The target is an archaeal DUF4258 domain-containing protein: MNIRLSQETPKGKYLEVDCENQLVQIIFTWHSLDAIEDYEMTLENILNYLLYPEEVVKGHANRYIAHRRLNHHLARVVYEYDGRNVIVITFYISYVNRYFREGKYEDKILS

The starting binder is a nanobody (VHH), numbered sequentially along its chain: DVQLVESGGGLVQPGGSLRLSCAASESLSTIFGMAWYRQGPGEQRELVAVIIGRRVTAYADSVKGRFTISRDNAKNMVYLLMSNLRPEDTAVYYCNRLNAEPWGQGTQVTVSS

Predicted starting complex, target first:
């Protein structure tokens, strides 16, 4: 995973990330950047969770949540995807058992 | 805009298999999410399968276990492998970037004995 471009924009930080022969266009909103800083994490940490999730579940509208286990906690990267840009809306950490129940998620992509 | 051309549809017997192809005019390596949709006679278009990033996939309950979406970025191709086909799978199948417009012409799949 390699960040090829990083620019500040009115919406937040725009990145172009090269990941295993895939070039991903990502916008981190200012709110998401604040959330990452509040959790004392790096952009590279969140990019790893976003690009290498254990699963992706659907939120409201065209929002998605990338899940990654961190011991007994779950990293949740909330993003929107419009067919072109991945827009990271926020990030937070929760307990695993809140979102895992018998290996099933409540918010499936196709439900 | 990326142009996407669906192919591989046709007439097939129940229980048969078919592989749909989606050829992209630009490199798929710049497209994070790809999906297959279908629209049956008199029905609304429904999401059938999605692939996000390299390998995260999800399927509609009606096709889970029978259909497999995949992508080959080197060939600029997205595939839908359909097996154990049923008459209910009869539809025009569309390939697109997830949540994107516009739609291509699609490819007709007809499952009939």
């Amino acid at each position: 995973m390699n960040i090829r471009l990083s620019q500040e924009t009115p919406k937040g930080k725009y990145l172009e990330v090269d990941c295993e022969n895939q070039l991903v266009q990502i916008i981190f909103t200012w709110h998401s950047l604040d959330a990452i800083e509040d959790y004392e994490m790096t952009l590279e940490n969140i990019l790893n969770y976003l690009l290498y999730p254990e699963e992706v579940v659907k939120g409201h509208a065209n929002r998605y949540i990338a899940h990654r286990r961190l011991n007994h906690h779950l990293a949740r990267v909330v993003y929107e995807y419009d067919g072109r840009n991945v827009i990271v809306i926020t990030f937070y950490i929760s307990y695993v058992n809140r979102y895992f129940r018998e290996g099933k998620y409540e918010d499936k992509i196709l439900s | 805009d990326v142009q996407l051309v669906e192919s591989g549809g046709g007439l097939v017997q129940p229980g048969g298999s078919l592989r749909l192809s989606c050829a992209a005019s630009e490199s798929l390596s710049t497209i994070f999410g790809m999906a297959w949709y279908r629209q049956g006679p008199g029905e609304q278009r429904e999401l059938v399968a999605v692939i996000i990033g390299r390998r995260v996939t999800a399927y509609a309950d009606s096709v889970k276990g029978r259909f497999t979406i995949s992508r080959d970025n080197a060939k600029n191709m997205v595939y839908l492998l359909m097996s154990n086909l049923r008459p209910e799978d009869t539809a025009v199948y569309y390939c697109n970037r997830l949540n994107a417009e516009p739609w291509g012409q699609g490819t007709q799949v007809t499952v009939s004995s």

All structures here are models, and every effect on binding is computed from them rather than measured.

## Round 1: F32V

The first change is F32V, in the binder's CDR1, and predicted affinity falls sharply. In the starting design, Phe32 rests against the target's Val24, Tyr79, Tyr81 and Val86, while its backbone hydrogen-bonds to Tyr81. The valine variant cannot be placed on the target reliably. Valine is also hydrophobic, but it is probably too short to span this patch of aromatic and aliphatic side chains. The starting design remains the incumbent, the best so far.

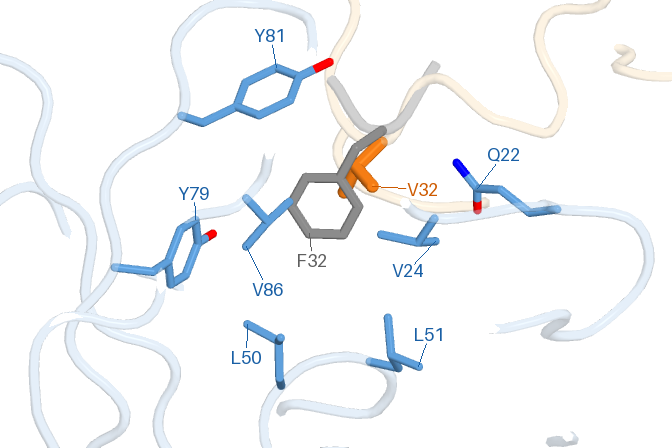
F32V on the earlier design's pose near target Val24, Tyr79, Tyr81 and Val86, with the old side chain gray, the new one orange and target residues blue. These views use one predicted model apiece and draw its polar contacts as dashes; only those that persist from model to model count as bonds in the text.

## Round 2: A100L

A100L, in CDR3, is predicted to be very harmful. The binder's Ala100 only grazes the target loop at Asp82 and Gly83, and with leucine there, no dependable complex emerges. A bulky nonpolar group may crowd this acidic turn, though such slight contacts do little to explain so large a loss. Alanine stays.

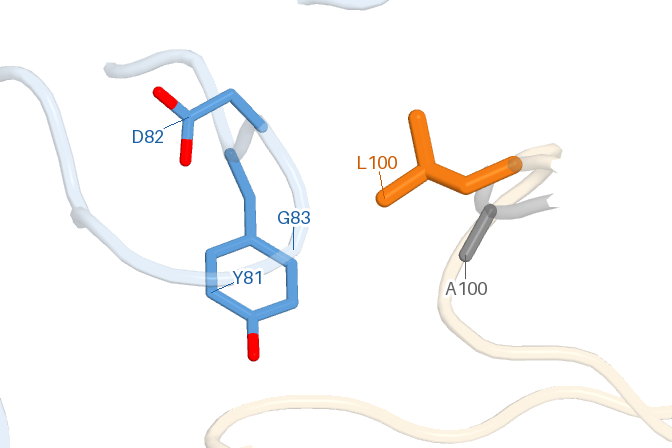
A100L beside target Tyr81, Asp82 and Gly83.

## Round 3: R97Q/L98M

With R97Q/L98M, both in CDR3, predicted affinity drops steeply. The binder's Arg97 lies against target Gly83 and hydrogen-bonds to its backbone, and its neighbor Leu98 leans on the target's Tyr64 and Tyr81. Glutamine would remove a positive charge near the target's Arg84, but it also has less reach, and methionine replaces a branched side chain with a more flexible one. The variant's placement is uncertain, and either change could be responsible. Both are discarded.

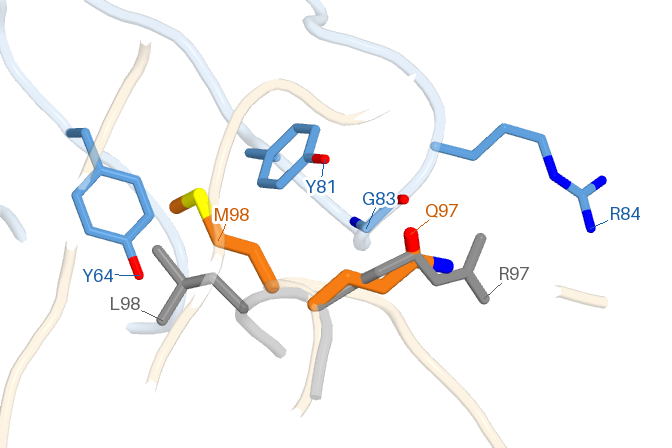
R97Q/L98M on the earlier design's pose, with target Tyr64, Tyr81, Gly83 and Arg84.

## Round 4: S29R/G33A

S29R/G33A alters CDR1 in two places, and predicted affinity rises. The binder's Arg29 keeps the backbone-to-backbone hydrogen bond that serine made with target Leu23, and its long side chain adds contact with Asn21 and Gln22. Binder Ala33 likewise keeps glycine's backbone bond to target Tyr81 and now also nestles against that residue.

Elsewhere, the salt bridge between binder Arg54 and target Glu20 disappears. Added surface contact on top of preserved backbone bonds plausibly outweighs that loss, although the gain cannot be divided between the changes. This variant becomes the incumbent.

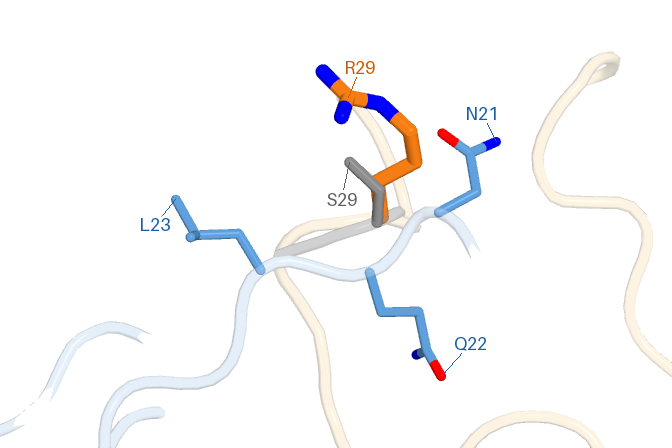
S29R beside target Asn21, Gln22 and Leu23.

## Round 5: G53H

G53H, in CDR2, is predicted to be harmless. The binder's Gly53 hardly reaches target Gln22, whereas histidine lies against Cys19, Gln22 and Leu51. There is evidently room for a ring in the model, but extra contact need not mean tighter binding. The cost of partly burying a polar group may cancel the benefit. The incumbent keeps glycine.

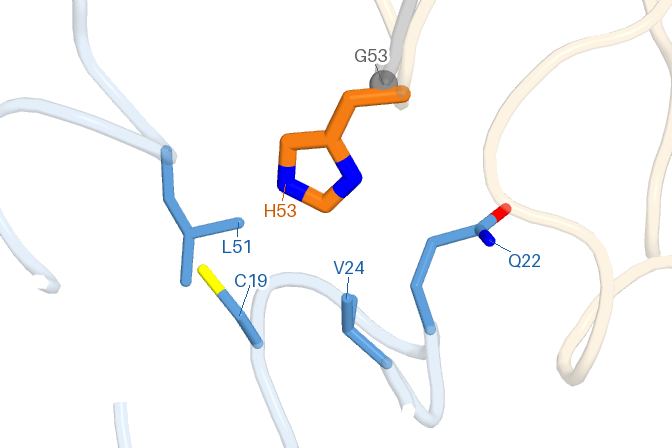
G53H among target Cys19, Gln22, Val24 and Leu51.

## Round 6: R29L

Next comes R29L, in CDR1, which brings a large fall in predicted affinity. The binder's Arg29 runs along target Asn21 and Gln22 and bonds to Leu23 through its backbone; the leucine variant has no trustworthy bound arrangement. Both serine and arginine have supported a complex here, so length alone is an unlikely explanation. A branched, nonpolar side chain may simply suit these polar neighbors poorly. Arginine is retained.

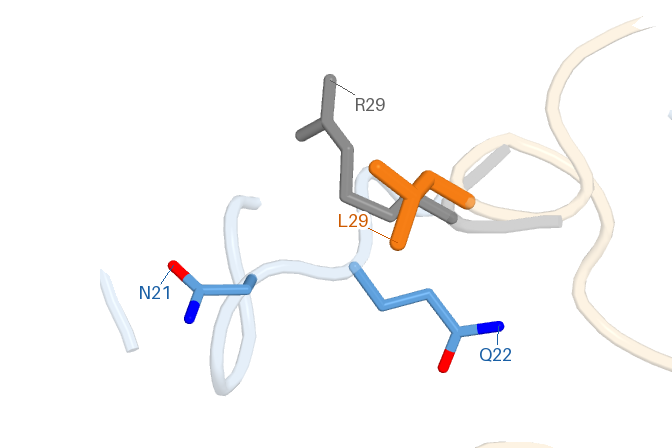
R29L next to target Asn21 and Gln22.

## Round 7: F32Y

F32Y adds a hydroxyl to the CDR1 ring, and it is predicted to be strongly harmful. The binder's phenylalanine sits among target Val24, Tyr79, Tyr81 and Val86, but tyrosine yields no convincing complex. The hydroxyl may lack room, or may be buried without a hydrogen-bonding partner. Together with the valine result, this suggests a site that selects for shape as well as hydrophobicity. Phe32 stays.

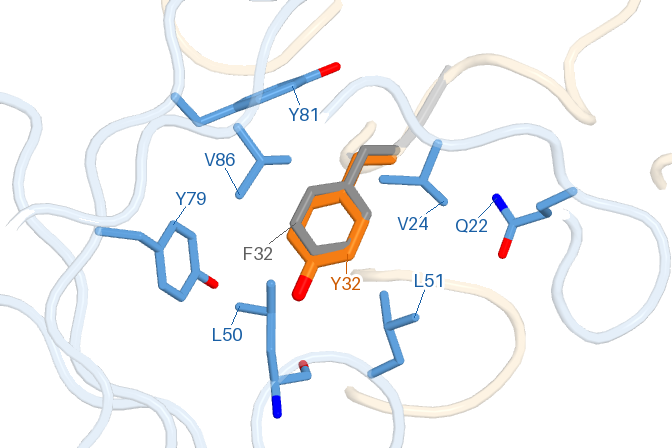
F32Y on the earlier design's pose, with target Val24, Leu50, Tyr79, Tyr81 and Val86.

## Round 8: F32Q/L98S

Under F32Q/L98S, which spans CDR1 and CDR3, predicted affinity plunges. In the incumbent, Phe32 and Leu98 both touch target Tyr81, with Phe32 extending to Val24, Tyr79 and Val86, and Leu98 to Tyr64. Polar replacements would cover these surfaces poorly, and the model finds no clear docking position. Since other changes at binder position 32 are damaging alone, this round says little about serine at 98. Neither change is kept.

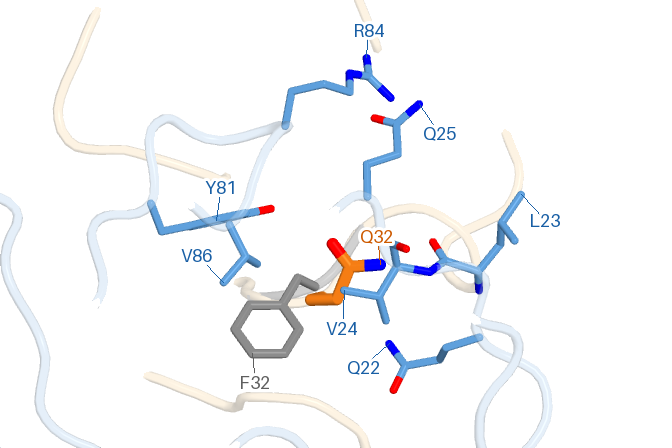
F32Q on the earlier design's pose, near target Gln22, Val24, Tyr81 and Val86.

## Round 9: I31F/R54I

I31F/R54I, with a change each in CDR1 and CDR2, is predicted to be helpful. The binder's Arg54 had only glancing contact with target Glu20 and Gln22. Isoleucine settles against Cys19, Glu20, Gln22, Leu51 and Tyr52, and forms a backbone-to-backbone hydrogen bond with Leu51. Binder Phe31, by contrast, loses the backbone bond that Ile31 made to target Gln22 and only brushes its surroundings.

Other binder residues gain too: Arg29 forms a salt bridge with target Asp18 and a hydrogen bond with Asn21, and Phe32 reaches Leu50. A compact hydrophobe seems a good match for the partly nonpolar surface around target Leu51, but neither change is tested alone. Both enter the new incumbent.

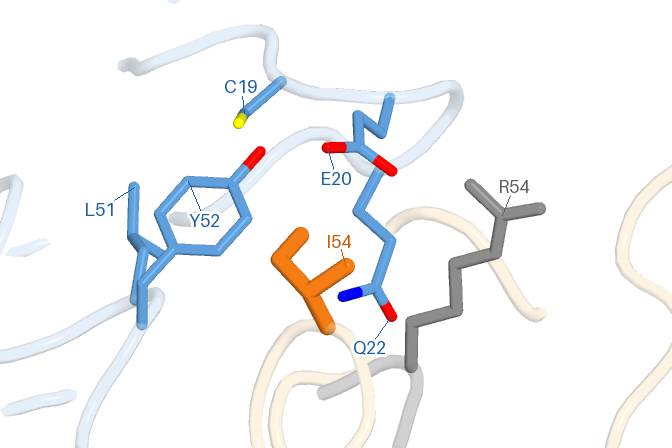
R54I among target Cys19, Glu20, Gln22, Leu51 and Tyr52.

## Round 10: R55K

R55K, in CDR2, leaves predicted affinity about level. The binder's Arg55 forms a salt bridge with target Glu20 and touches Tyr52, while lysine, despite having the same charge, makes no lasting contact. The bridge therefore appears to contribute little, as is common for ion pairs that compete with water. The incumbent keeps arginine.

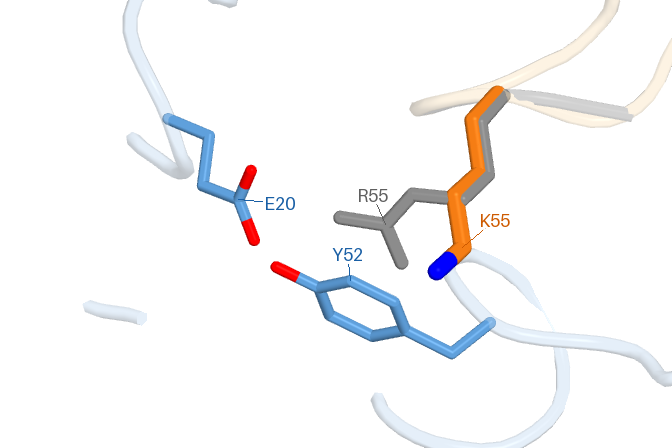
R55K with target Glu20 and Tyr52.

## Round 11: F32R/G53I

For F32R/G53I, in CDR1 and CDR2, the prediction is a severe loss of affinity. The incumbent's Phe32 covers target Val24, Leu50, Tyr79, Tyr81 and Val86, and its Gly53 makes a backbone hydrogen bond to Gln22. The variant cannot be docked with any certainty. Putting a charge into the hydrophobic site is a likely cause, though isoleucine could also strain a loop position that glycine fills easily. The pair is dropped.

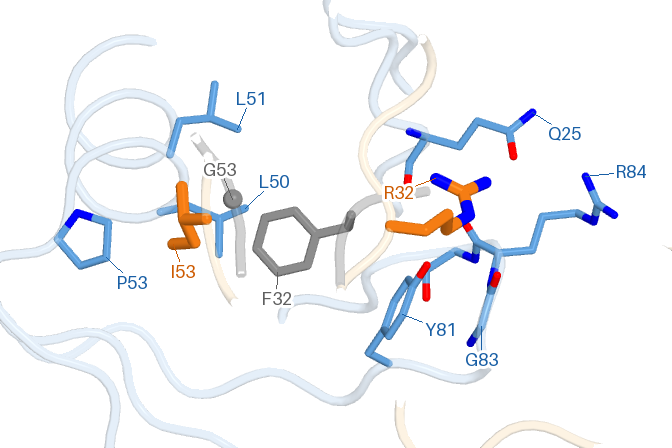
F32R/G53I on the earlier design's pose, near target Gln25, Leu50, Leu51, Tyr81 and Arg84.

## Round 12: R29Q/A33V

R29Q/A33V, both in CDR1, is predicted to be highly harmful. Binder Gln29 holds none of arginine's contacts: the salt bridge to target Asp18, the contacts with Asn21 and Gln22, and even the backbone bond to Leu23 are gone. Binder Val33 still touches target Tyr81, as alanine did.

Although the binder's Phe31 gains a backbone bond to target Gln22, its Phe32 loses Leu50, Gly53 loses Gln22 and Ile54 loses Cys19. Such scattered losses suggest that the loops sit differently. The larger valine might displace them, but glutamine cannot be ruled out as the cause. The incumbent stands.

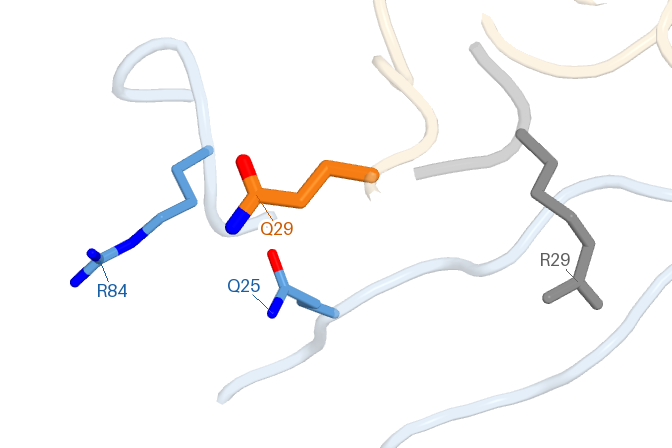
R29Q with the old binder laid onto the new pose, near target Gln25 and Arg84.

## Round 13: R55K/Y59F

The CDR2 pair R55K/Y59F is predicted to be harmless. Lysine at binder position 55 again gives up target Glu20 and Tyr52. Binder Tyr59 only skims Asp107 and Leu110 near the target's C-terminus, and phenylalanine skims Lys108 and Ile109 instead. Since R55K alone is neutral, the tyrosine hydroxyl also seems dispensable. With nothing gained, neither change is adopted.

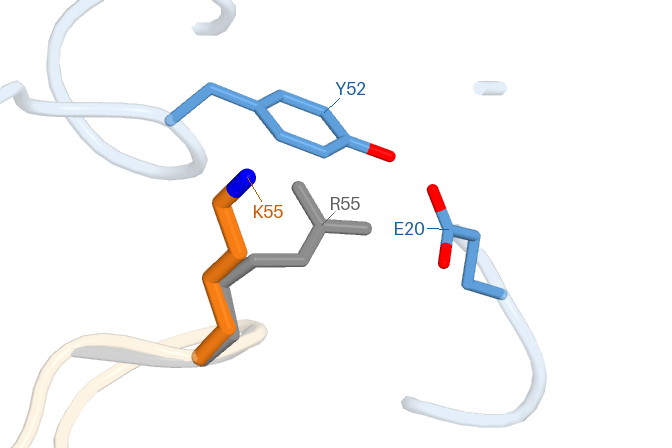
R55K beside target Glu20 and Tyr52.

## Round 14: A58L

With A58L, in CDR2, predicted affinity goes up. The binder's Ala58 touched target Ile109, whereas leucine lies against the target's Val56 and Tyr64, both on strands. Its longer nonpolar side chain probably shields this hydrophobic surface from water in a way a methyl group cannot.

The rest of the interface adjusts. Binder Phe31 gains a backbone bond to target Gln22, and binder Leu98 a backbone-to-backbone bond with target Gly83. Meanwhile, the binder's Arg29 loses its hydrogen bond to Asn21, Phe32 loses Leu50, and framework Leu47 loses Leu110. Because the change is made alone, the net gain belongs to Leu58, and this variant takes over as incumbent.

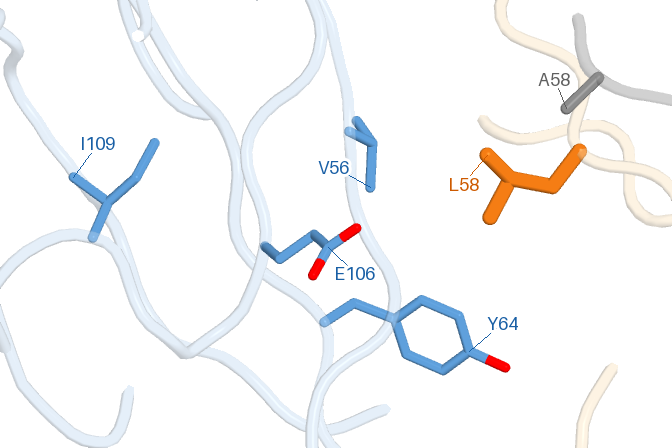
A58L with target Val56, Tyr64, Glu106 and Ile109.

## Round 15: F32I/N99D

F32I/N99D, in CDR1 and CDR3, lowers predicted affinity greatly. Binder Ile32 keeps target Val24 and Tyr81, including the backbone bond, but no longer reaches Tyr79 or Val86. Binder Asp99 loses asparagine's contact with target Asn62 and its hydrogen bond to the Tyr81 backbone. The binder's Phe31, Ile54 and Leu58 shed contacts too, although Phe31 picks up target Arg84.

An incompletely filled hydrophobic site would fit the valine result, and a new negative charge near target Asp82 may add to the cost. Both changes are set aside.

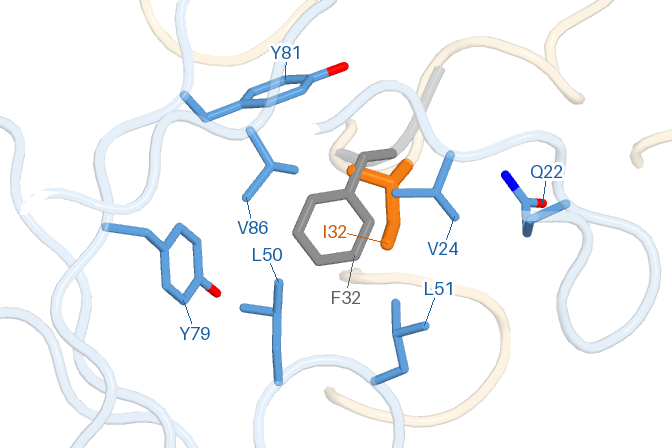
F32I among target Val24, Leu50, Tyr79, Tyr81 and Val86.

## Round 16: F32S/L58W

The combination F32S/L58W, in CDR1 and CDR2, is predicted to do great harm. Of phenylalanine's partners, binder Ser32 retains only target Val24, and it hydrogen-bonds to the Gln25 backbone. Binder Trp58 keeps target Tyr64 but trades Val56 for Lys58.

The whole binder shifts: its Ile52 and Val56 leave the target's Val56, and its Arg97 loses the bond to Gly83. The missing phenyl ring could account for this, so tryptophan's own effect remains unknown. The incumbent is unchanged.

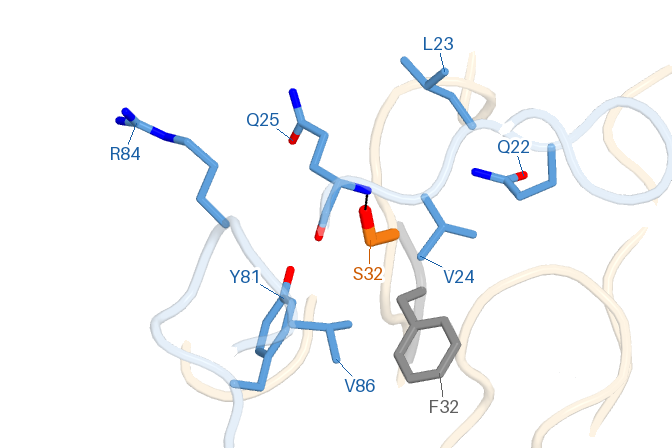
F32S near target Val24, Gln25, Tyr81 and Val86.

## Round 17: R29S/N99G

After R29S/N99G, in CDR1 and CDR3, predicted affinity holds roughly steady. Binder Ser29 gives up the salt bridge to target Asp18 but preserves the backbone bond to Leu23. Binder Gly99 loses target Asn62 and Tyr81, and neighboring Leu98 loses its backbone bond to Gly83.

Unless the changes offset each other, neither side chain is essential. At binder position 29, the backbone pairing may matter more than the charge, since serine and arginine both keep it and the glutamine variant does not. The incumbent retains Arg29 and Asn99.

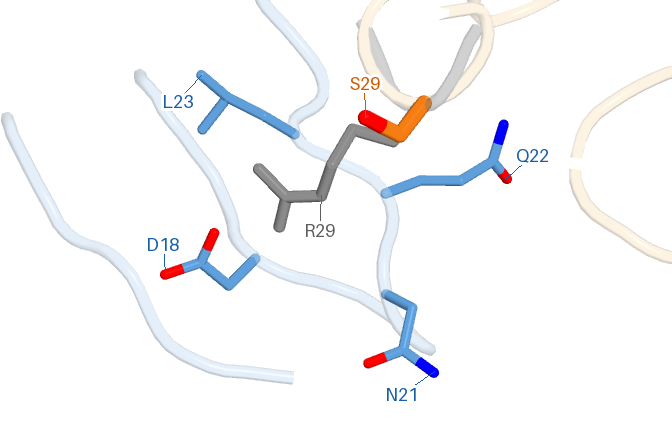
R29S beside target Asp18, Asn21, Gln22 and Leu23.

## Round 18: F31W/G53N

F31W/G53N changes CDR1 and CDR2, and predicted affinity falls. Binder Trp31 makes the same backbone bond to target Gln22 as phenylalanine, and binder Asn53 adds a hydrogen bond to the Leu51 backbone where glycine merely grazed Gln22. The binder also gains contacts from Thr30 to target Leu23, from Arg55 to Tyr52 and from Asn73 to Gln22. These additions do not explain the decline, and the pair is not kept.

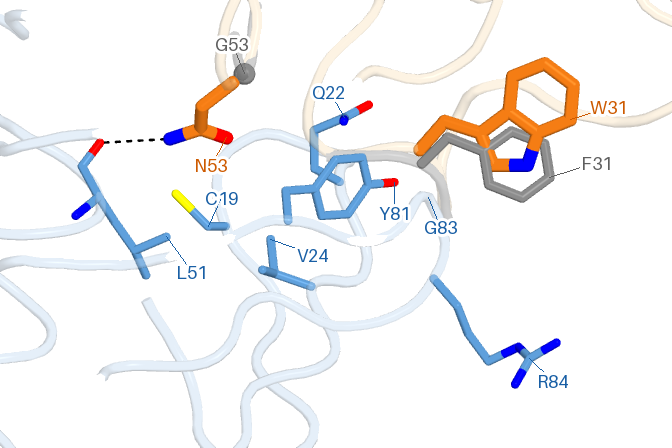
F31W/G53N with target Cys19, Gln22, Leu51, Tyr81 and Arg84.

## What the target wants

The best design overall comes from round 14 and carries S29R/I31F/G33A/R54I/A58L. Its modelled interface is confidently placed, and its predicted affinity is far above that of the start.

Final sequence: DVQLVESGGGLVQPGGSLRLSCAASESLRTFFAMAWYRQGPGEQRELVAVIIGIRVTLYADSVKGRFTISRDNAKNMVYLLMSNLRPEDTAVYYCNRLNAEPWGQGTQVTVSS

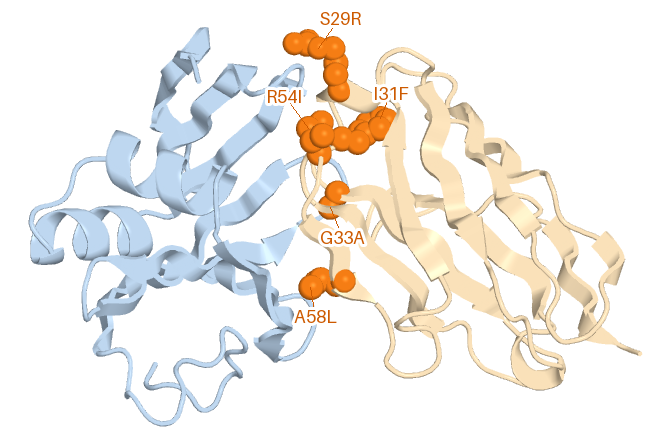
The whole final complex, with the target pale blue, the binder pale orange and side chains that differ from the start as orange spheres.

Above all, the predictions favor phenylalanine at binder position 32, against target Val24, Tyr79, Tyr81 and Val86. Valine and tyrosine are each very damaging alone, and every pair that replaces this residue fares badly too. Binder Ala33 and Leu98 add cover for target Tyr81. A second hydrophobic surface, target Val56 and Tyr64, favors leucine over alanine at binder position 58, with the binder's Ile52, Val56 and Leu98 sharing that surface.

Backbone hydrogen bonds frame these patches, linking binder positions 29, 31 and 32 to target Leu23, Gln22 and Tyr81, while binder Arg97 and Leu98 hold Gly83. Arginine or serine suits binder position 29. Phe31 and Ile54, near target Gln22, are favored as a pair. The salt bridges to target Asp18 and Glu20 appear optional, and binder positions 53, 55, 59 and 99 tolerate at least some substitution.

The predictions argue against replacing binder Phe32, putting leucine at 29 or 100, and making the pairs R97Q/L98M, R29Q/A33V or F31W/G53N. They favor well-fitted hydrophobic side chains and preserved backbone bonds over simply adding contacts.